# Designing a minibinder against an ABC transporter

The target is an ABC transporter from Betaproteobacteria, possibly a single domain of it.

Target sequence: MAAIVDVRQVSKHYRRGEERIAALDGVSFRVAQPSVVAIAGPSGSGKSTLLGMLARFEQPDSGSIHLDGAALDALPEHELDAFRNRKLGFVFQNFNLVGTLTAQENVELALATRALPKHERRKAAAEALSLVGMEHRLGHTPAQLSGGQQQRVAIARALVNRPKLVIADEPTGNLDSKTAQQMLELVERLHRDLGTTFIIATHDQRVMDMAGQVLRLEDGKVAA

Starting binder sequence: DEKKEEARKLIGKLIIAIQKIEYEIKKADKEEKEEIYEEIEELAKKIWKFLKIIDKKRSDDPDDDDDDDDDREKDDDDDDDDKKK

The two are predicted to dock like this:
């Protein structure tokens, strides 16, 4: 029974001027079963670096990462691309929707790698948008949506391939308090209903309060 | 079909590139962010264009010219309702 996430002694260093900075220093943690996981810590603590390692946008200097039983460092680049596209979803603070595409089309982009007929792709995108309460706005462009609605579209885009894991980087950072609360309630419901694991890097105490697991980072290390 | 699979692999690489750029954009200053967003938009338009080409060549259905593009330009019309049943 493979853990959803298994990070083993991961370290990552960068250069800043003449100094080497340990962005991550021997980080280990495990998500054994589907859950909402908060990665908490101050700016510069290693949160984004850890998310980049999980997505394999960057490689650790040492240690290993297994996602859903797959050792990421053992996958050739081609298989890693396919793994990311099928198994991982991403939600970013700035939503990053394509402004000239409708909500439905933005979600369809995530299905572009799949060999699906057009009508099945459109249907899957509409169903994902219905899961996030956007079924009446399929044809709206981002300019026609509130920030909270844009984030719901971004979540649907992250979910449409039915990933095992969604990685979210400060997903409430550009939302007012009420809208952020509604988005977190949506995430909790999606986790319950779909069994999807969410790993959320955040400063928002509400995320930490709802999470089933909190990983605290300080100066690149897991803190007590 | 082999060429469609290769196109889908290229699309997959473009999606990953966009996601990687989105991950990295947090470190950019304002002017860099604007250029990066323009690049993301161009990549996404290219993906969308490839999808439209793949969709047309798939043609299991001879009527593949029901063109969705027009809907965007006259969306609010609505005549929504023909309450006719």
């Amino acid at each position: 029974m493979a853990a959803i996430v298994d990070v083993r002694q991961v370290s990552k260093h960068y250069r800043r001027g003449e100094e080497r900075i340990a962005a991550l220093d021997g980080v280990s943690f495990r998500v054994a079963q589907p859950s909402v996981v908060a990665i908490a810590g101050p700016s510069g603590s290693g949160k984004s670096t850890l998310l980049g390692m999980l997505a394999r946008f960057e490689q650790p200097d040492s240690g290993s990462i297994h996602l859903d039983g797959a050792a990421l460092d053992a996958l050739p680049e081609h298989e890693l691309d396919a793994f990311r596209n099928r198994k991982l979803g991403f939600v970013f603070q700035n939503f990053n929707l394509v402004g000239t595409l409708t909500a439905q089309e933005n979600v369809e982009l995530a299905l572009a790698t799949r060999a699906l007929p057009k009508h099945e792709r459109r249907k899957a995108a509409a169903e994902a948008l219905s899961l996030v309460g956007m079924e009446h706005r399929l044809g709206h462009t981002p300019a026609q949506l509130s920030g909270g609605q844009q984030q719901r579209v971004a979540i649907a885009r992250a979910l449409v391939n039915r990933p095992k894991l969604v990685i979210a980087d400060e997903p409430t950072g550009n939302l007012d308090s009420k809208t952020a609360q509604q988005m977190l309630e949506l995430v909790e419901r999606l986790h319950r209903d779909l069994g999807t694991t969410f790993i959320i890097a955040t400063h928002d105490q509400r995320v930490m309060d709802m999470a089933g697991q909190v990983l605290r980072l300080e100066d690149g290390k897991v803190a007590a | 079909d082999e060429k469609k699979e290769e196109a889908r692999k290229l699309i997959g690489k473009l999606i990953i590139a966009i996601q990687k750029i989105e991950y990295e954009i947090k470190k950019a200053d304002k002017e860099e962010k604007e250029e990066i967003y323009e690049e993301i938009e161009e990549l996404a338009k290219k993906i969308w264009k490839f999808l439209k080409i793949i969709d047309k060549k798939r043609s299991d259905d001879p009527d593949d010219d029901d063109d969705d593009d027009d809907d965007r330009e006259k969306d609010d019309d609505d005549d929504d309702d023909d309450k006719k049943k």

Every structure and every effect on binding described here is a computational prediction, not a measurement.

## The first helix and its neighbours

Would Lys9His/Lys20Leu/Arg58Val outcompete the starting design for the target? No, it is predicted to lose, so the starting design remains the current lead. On the binder's first helix, His9 gains a contact with target His78, and Leu20 rests against target Phe57 as lysine did. On the second helix, Val58 gives up a glancing contact with target Pro117. Binder Asp68 also loses its salt bridge to target Lys118, which may contribute, but no single mutation can be blamed.

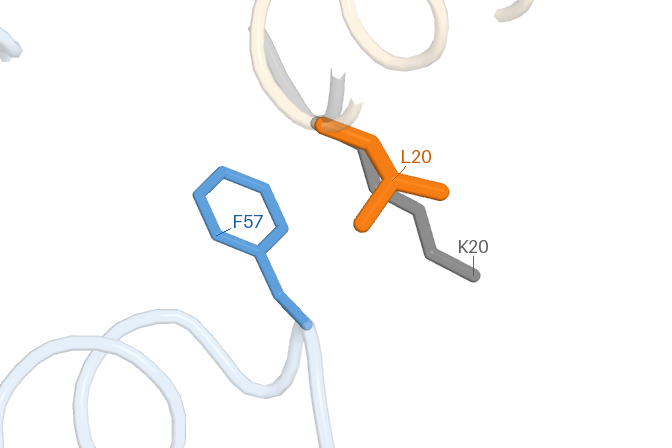
Lys20Leu beside target Phe57, with the old side chain in gray, the new one in orange and the target in blue. Dashes in these pictures mark polar contacts in a single prediction; some don't hold up in repeat predictions, and the text doesn't count them.

Does Lys13Arg/Glu22Arg/Asp55Thr weaken the interaction with the target? Yes, it is predicted to. Binder position 13 only grazes target Asp81 either way. Arg22 still lies against target Phe92 and Asn96 and hydrogen-bonds to the latter's backbone, but it brings positive charge near target Arg157. On the second helix, Thr55 replaces a salt bridge to target Arg121 with a hydrogen bond. Poorer charge matching at either site could explain the loss.

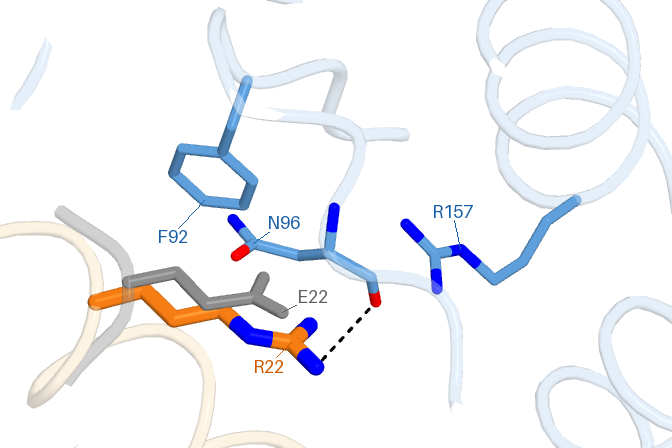
Glu22Arg with target Phe92, Asn96 and Arg157.

Suppose someone swapped in Lys20Arg/Tyr23Trp/Glu41Arg. Would that be an upgrade for binding? No, the prediction is more of a wash, and the current lead stays. Binder Arg20 adds a hydrogen bond to the backbone of target Phe57, while Trp23 trades a bond to target Glu58 for one to the side chain of target Ser48. On the second helix, Arg41 loses glutamate's hydrogen bonds to target Thr100. Gains and losses may cancel.

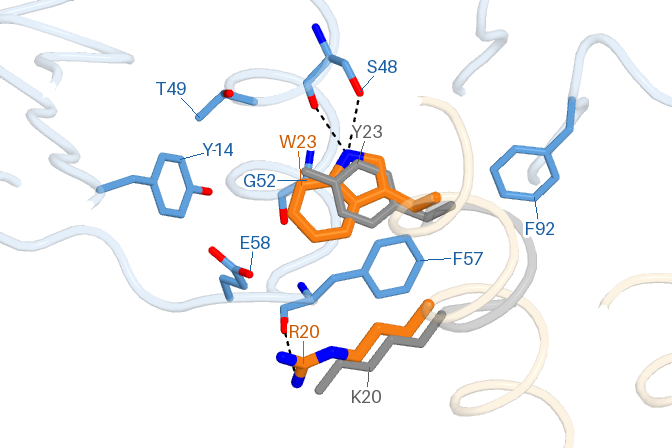
Tyr23Trp and Lys20Arg among target residues including Ser48, Gly52, Phe57 and Glu58.

Does Lys26His make the binder–target association less stable? No, computed stability is about the same, and the mutation is not kept. The first-helix lysine hydrogen-bonds to target Ser48 and forms a salt bridge with target Asp169. Histidine instead hydrogen-bonds to Asp169 and nestles against it and target Gln93 and Glu170, while binder Lys27 reaches target Tyr14. These new contacts may offset the lost charge pair.

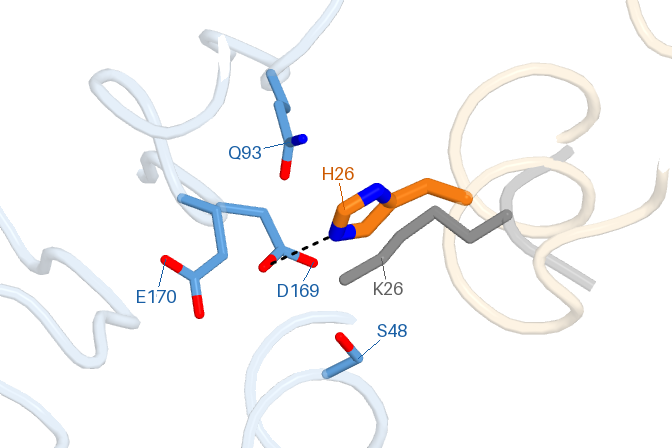
Lys26His with target Ser48, Gln93, Asp169 and Glu170.

## The edges of the interface

Would the Tyr37Ile mutant outcompete the current lead? Plausibly not; they are modelled as evenly matched, and tyrosine stays. This second-helix residue hydrogen-bonds to Asn94 in a target loop, whereas the shorter, nonpolar isoleucine makes no lasting contact. That bond appears dispensable here, as does the salt bridge from binder Asp68 to target Lys118, which also disappears.

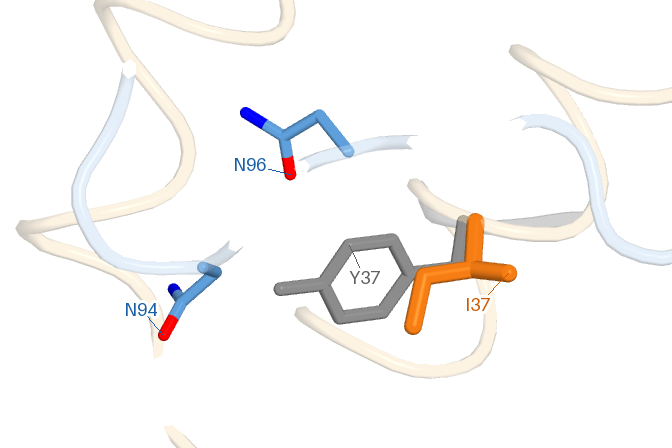
Tyr37Ile near target Asn94 and Asn96.

Does Lys9Arg weaken the interaction? No, the predicted interaction is essentially unaffected, and lysine is retained. Neither side chain holds a contact with the target from this first-helix position, and both are positive, so the interface probably sees little difference.

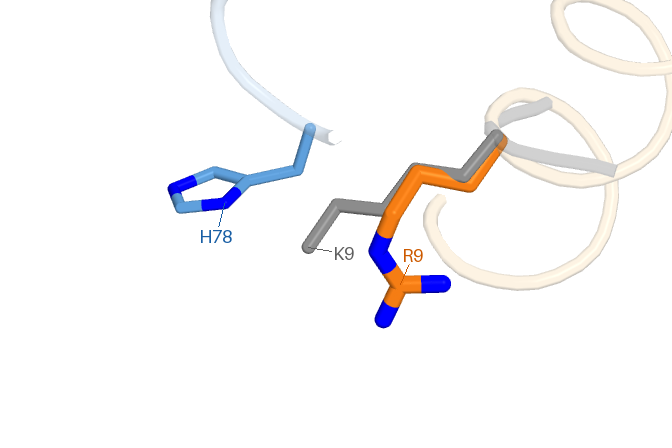
Lys9Arg shown with target His78.

Would swapping in Arg8Lys/Ile16Arg/Arg72Asp be an upgrade? No, it is a predicted downgrade. On the first helix, Arg8 lies against target Thr113 and Ala115, which the shorter lysine hardly reaches. Binder Arg16 gains a salt bridge to target Asp81, but loses isoleucine's contact with target Asn85 and sits near the like charge of target Arg84. Binder loop position 72 has no lasting contact either way. The helix mutations are the likelier causes, though their effects cannot be separated.

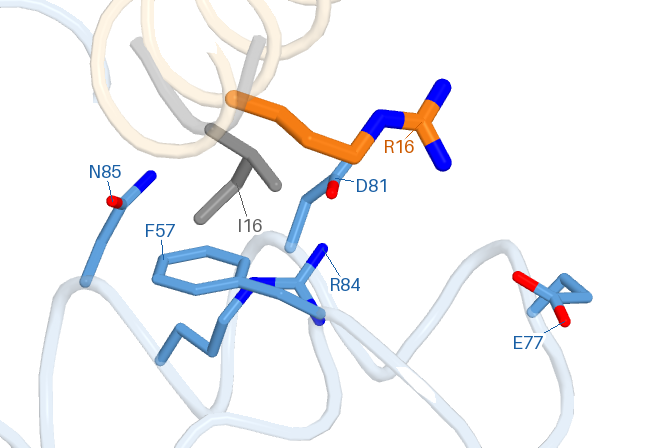
Ile16Arg among target residues including Asp81, Arg84 and Asn85.

## The target-facing sides of both helices

Does Ala44Phe make the association less stable? No, it is predicted to become more stable, and this mutant becomes the current lead. Alanine, in the middle of the binder's second helix, touches only target Val98. Phenylalanine spans target Asn96, Val98 and Leu109, and neighbouring binder residues join in, Ile40 against Asn96 and Lys45 against Val98. The mutation acts alone, so it earns the credit. Its ring probably covers a largely hydrophobic patch that a methyl group leaves underfilled.

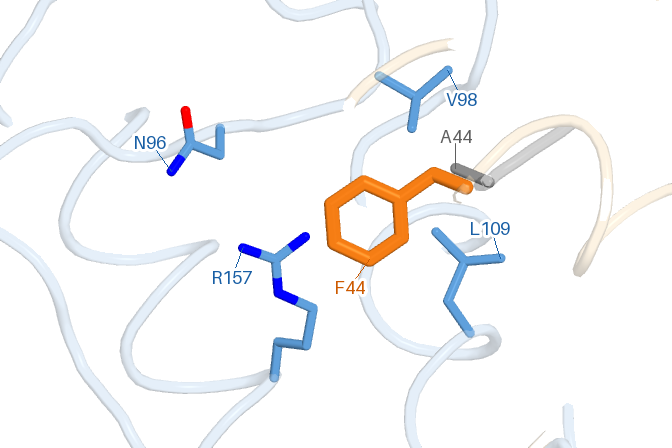
Ala44Phe with target Asn96, Val98, Leu109 and Arg157.

Would Ile11Val/Ile16Arg/Tyr23Trp outcompete the current lead? Yes, it is predicted to, and all three first-helix mutations are carried forward with Phe44. Binder Val11 keeps the contact with target Ala112. Arg16 touches target Arg84 despite their like charges, and lets go of target Asp81 and Asn85. Trp23 gives up tyrosine's hydrogen bond to target Glu58 but bonds to the backbone and side chain of target Ser48, still covering Gly52 and Phe57.

Tryptophan, a broad ring with a hydrogen-bond donor, is a tempting explanation. Yet Tyr23Trp earlier appeared in an evenly matched mutant and Ile16Arg in a losing one, so the credit belongs to the combination.

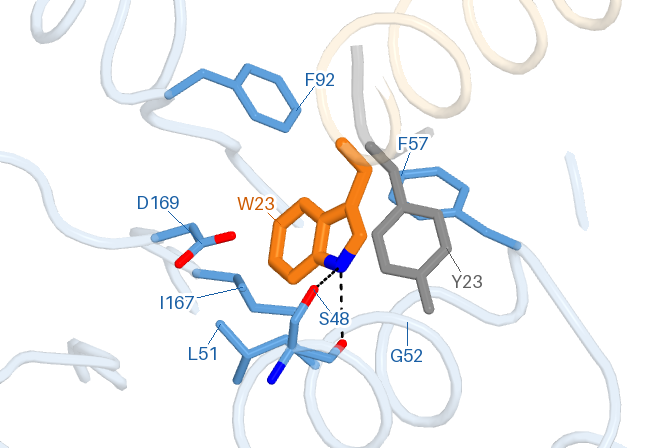
Tyr23Trp among target residues including Ser48, Gly52, Phe57 and Phe92.

Does Glu22Asp/Phe44Ala/Trp48Phe weaken the interaction? Yes, the predicted weakening is large. The shorter binder Asp22 loses its hold on target Asn96 and lies near the like charge of target Asp169. Ala44 retreats to target Val98 alone, while Phe48 keeps tryptophan's partners on the target. The binder also shifts position. Undoing the favorable Phe44 probably accounts for part of the loss, though the other mutations may add to it.

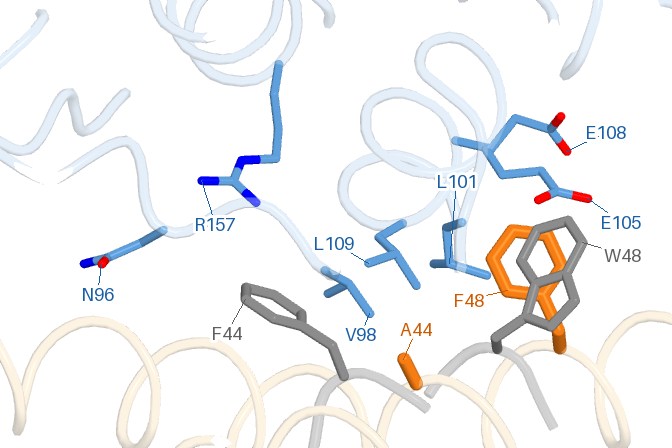
Trp48Phe and Phe44Ala among target residues including Asn96, Val98, Leu101 and Leu109.

Suppose someone swapped in Glu73Met. Would binding improve? No, it is computed to be a wash, and glutamate stays. Position 73 lies in a loop of the binder's acidic tail, and neither residue settles against the target, which likely explains the indifference.

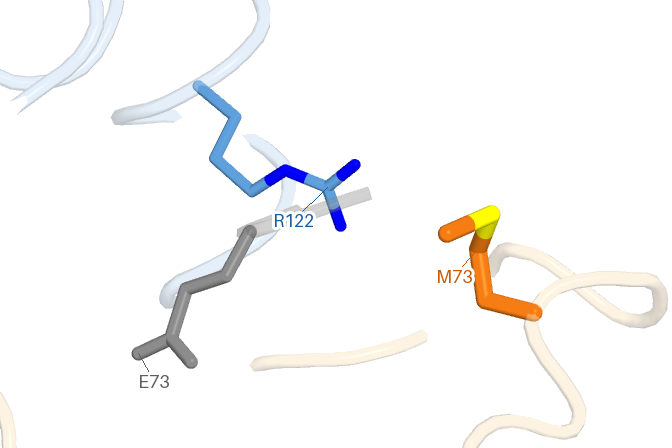
Glu73Met with target Arg122, the old binder laid onto the new pose.

Does Gln19Leu/Glu41Arg/Asp61Glu make the association less stable? Yes, it is predicted to be far less stable. First-helix Leu19 meets the same target residues as glutamine, Phe57, Phe90 and Phe92, and binder loop position 61 stays unengaged. Arg41 loses glutamate's hydrogen bond to the backbone of target Gly99 and only skims that loop. Hydrogen bonds from binder Trp23 to the target Ser48 side chain and from binder Tyr37 to target Asn94 also go. Since Glu41Arg was tolerated in an earlier combination, the contacts do not single out a culprit.

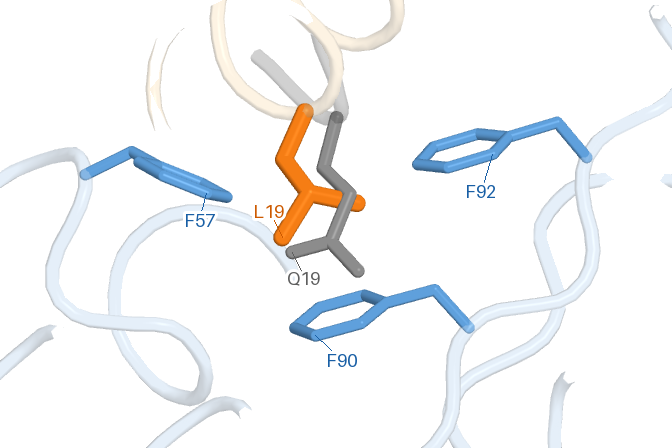
Gln19Leu with target Phe57, Phe90 and Phe92.

Would Trp23Gln/Trp48Lys/Asp55His outcompete the current lead? No, it is expected to lose by a wide margin. This mutant cannot be placed reliably on the target, so its contacts are unknown. In the current lead, Trp23 covers target Gly52 and Phe57, Trp48 lies across target Leu101, Glu105, Glu108 and Leu109, and Asp55 pairs with target Arg121. Removing both large rings and the negative charge plausibly unseats both helices at once.

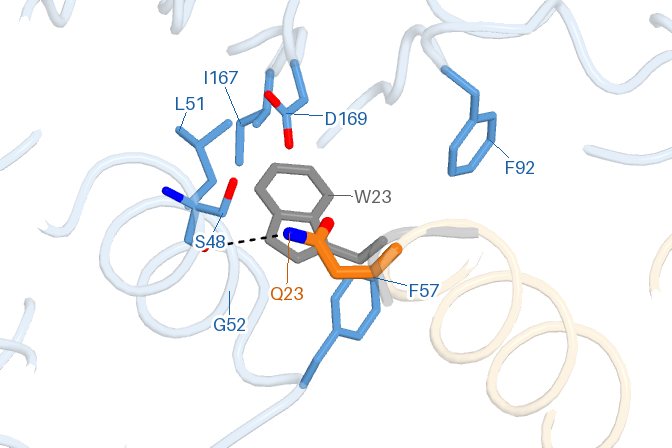
Trp23Gln shown with target residues including Ser48, Gly52 and Phe57.

## The far end of the second helix

Does Asp55Glu weaken the interaction? Yes, it is predicted to weaken it. Like aspartate, binder Glu55 touches target Lys118 and forms a salt bridge with target Arg121, but nearby binder Arg58 loses contact with target Pro117. The extra methylene may nudge the helix end out of place, although the contacts explain the result only partly.

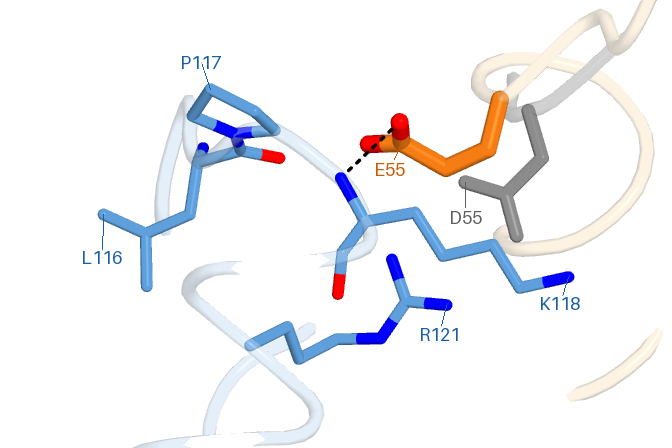
Asp55Glu with target Leu116, Pro117, Lys118 and Arg121.

Would swapping in Leu10Lys/Trp48Phe/Asp64Leu be an upgrade? No, it is modelled as a downgrade. Binder positions 10 and 64 make no lasting target contact before or after. Phe48 reaches target Val98 and Leu101 but leaves the target helix bearing Glu105, Glu108 and Leu109, and binder Val11 slips off target Ala112. The smaller ring may hold this surface less reliably. However, it kept those helix contacts in an earlier mutant, and the other mutations could affect the binder's fold.

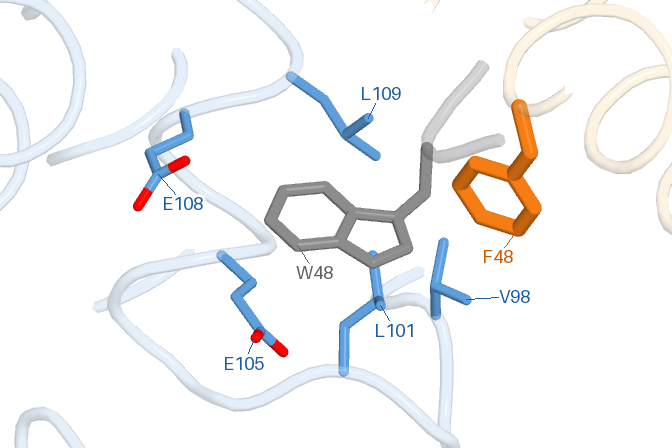
Trp48Phe with target Val98, Leu101, Glu105, Glu108 and Leu109.

## The residues flanking the tryptophans

Does Lys26Arg make the association less stable? Yes, computed stability falls. Binder Arg26 keeps the salt bridge to target Asp169 and gains a hydrogen bond to target Ser48, but binder Trp23 loses its bonds to that serine. The bulky guanidinium group may displace tryptophan from their shared partner, so the new bond could cost more than it brings.

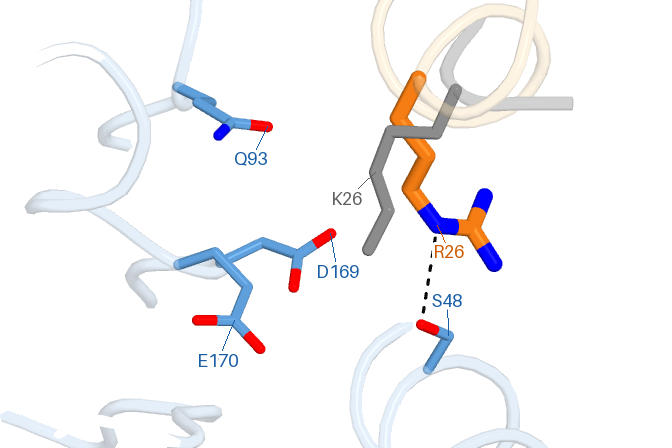
Lys26Arg with target Ser48, Gln93, Asp169 and Glu170.

Would the Lys20Met mutant outcompete the current lead? No, it is expected to lose. Both side chains lie against target Phe57, but in the current lead lysine also hydrogen-bonds to that residue's backbone. Methionine has a similar shape without a side-chain donor, which suggests that the polar tip matters.

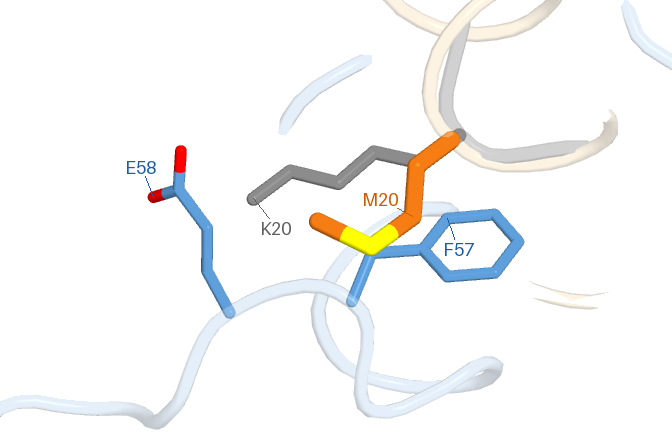
Lys20Met with target Phe57 and Glu58.

Does Lys45Glu/Leu51Phe/Lys74Arg weaken the interaction? Yes, and the predicted loss is large. On the second helix, Glu45 adds a hydrogen bond to target Thr100, and Phe51 touches target Ala112 and Arg121 as leucine did. Binder loop position 74 remains unengaged. Yet the binder shifts, and its Arg8, Val11 and Gln19 part from target Thr113, Ala112 and Phe90, respectively. The bulkier Phe51 may wedge the first helix away, though the charge reversal at 45 could also be responsible.

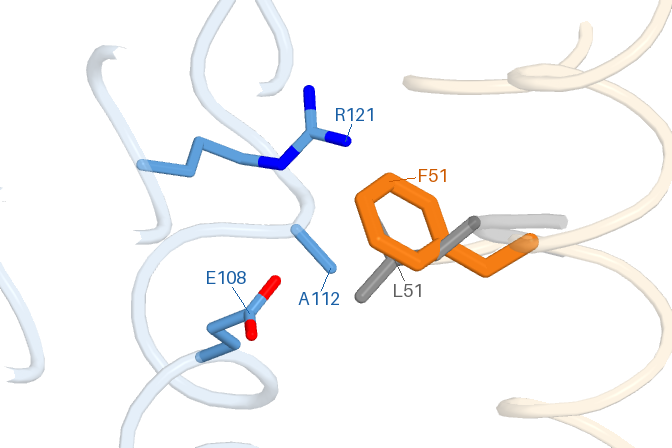
Leu51Phe with target Glu108, Ala112 and Arg121.

## The whole interface

The best design carries Ile11Val/Ile16Arg/Tyr23Trp/Ala44Phe. It is predicted to bind far better than the starting design, with a confidently modelled interface.

Final binder sequence: DEKKEEARKLVGKLIRAIQKIEWEIKKADKEEKEEIYEEIEELFKKIWKFLKIIDKKRSDDPDDDDDDDDDREKDDDDDDDDKKK

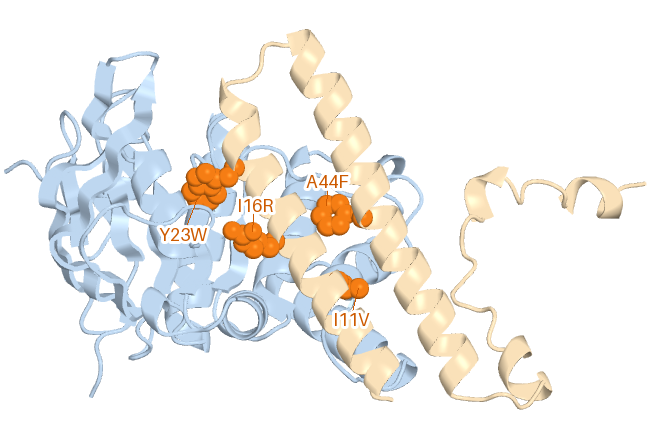
The final complex, with the target in pale blue, the binder in pale orange and the side chains that differ from the start as orange spheres.

The predictions favor a binder with large aromatic side chains on both helices. Phe44, against target Asn96, Val98 and Leu109, has the clearest support. Trp23, by target Ser48 and Phe57, and Trp48, across target Leu101 and Leu109, are supported only by combined mutations, as are Val11 and Arg16.

Around these rings, the predictions favor polar side chains of a particular reach: Lys20 for the backbone of target Phe57, Lys26 for target Asp169 (histidine is tolerated in the starting design), and Asp55 for target Arg121. Less directly, they support keeping binder Arg8, Gln19, Glu22 and Leu51. Single mutations at binder positions 9, 37 and 73 make little predicted difference.

They disfavor shrinking the aromatic residues, removing the donor at binder position 20, and lengthening Lys26 to arginine or Asp55 to glutamate, even though the charge is preserved. Extra bulk appears useful where there is room, as at position 44, but calls for caution at position 51, where it may cost contacts elsewhere.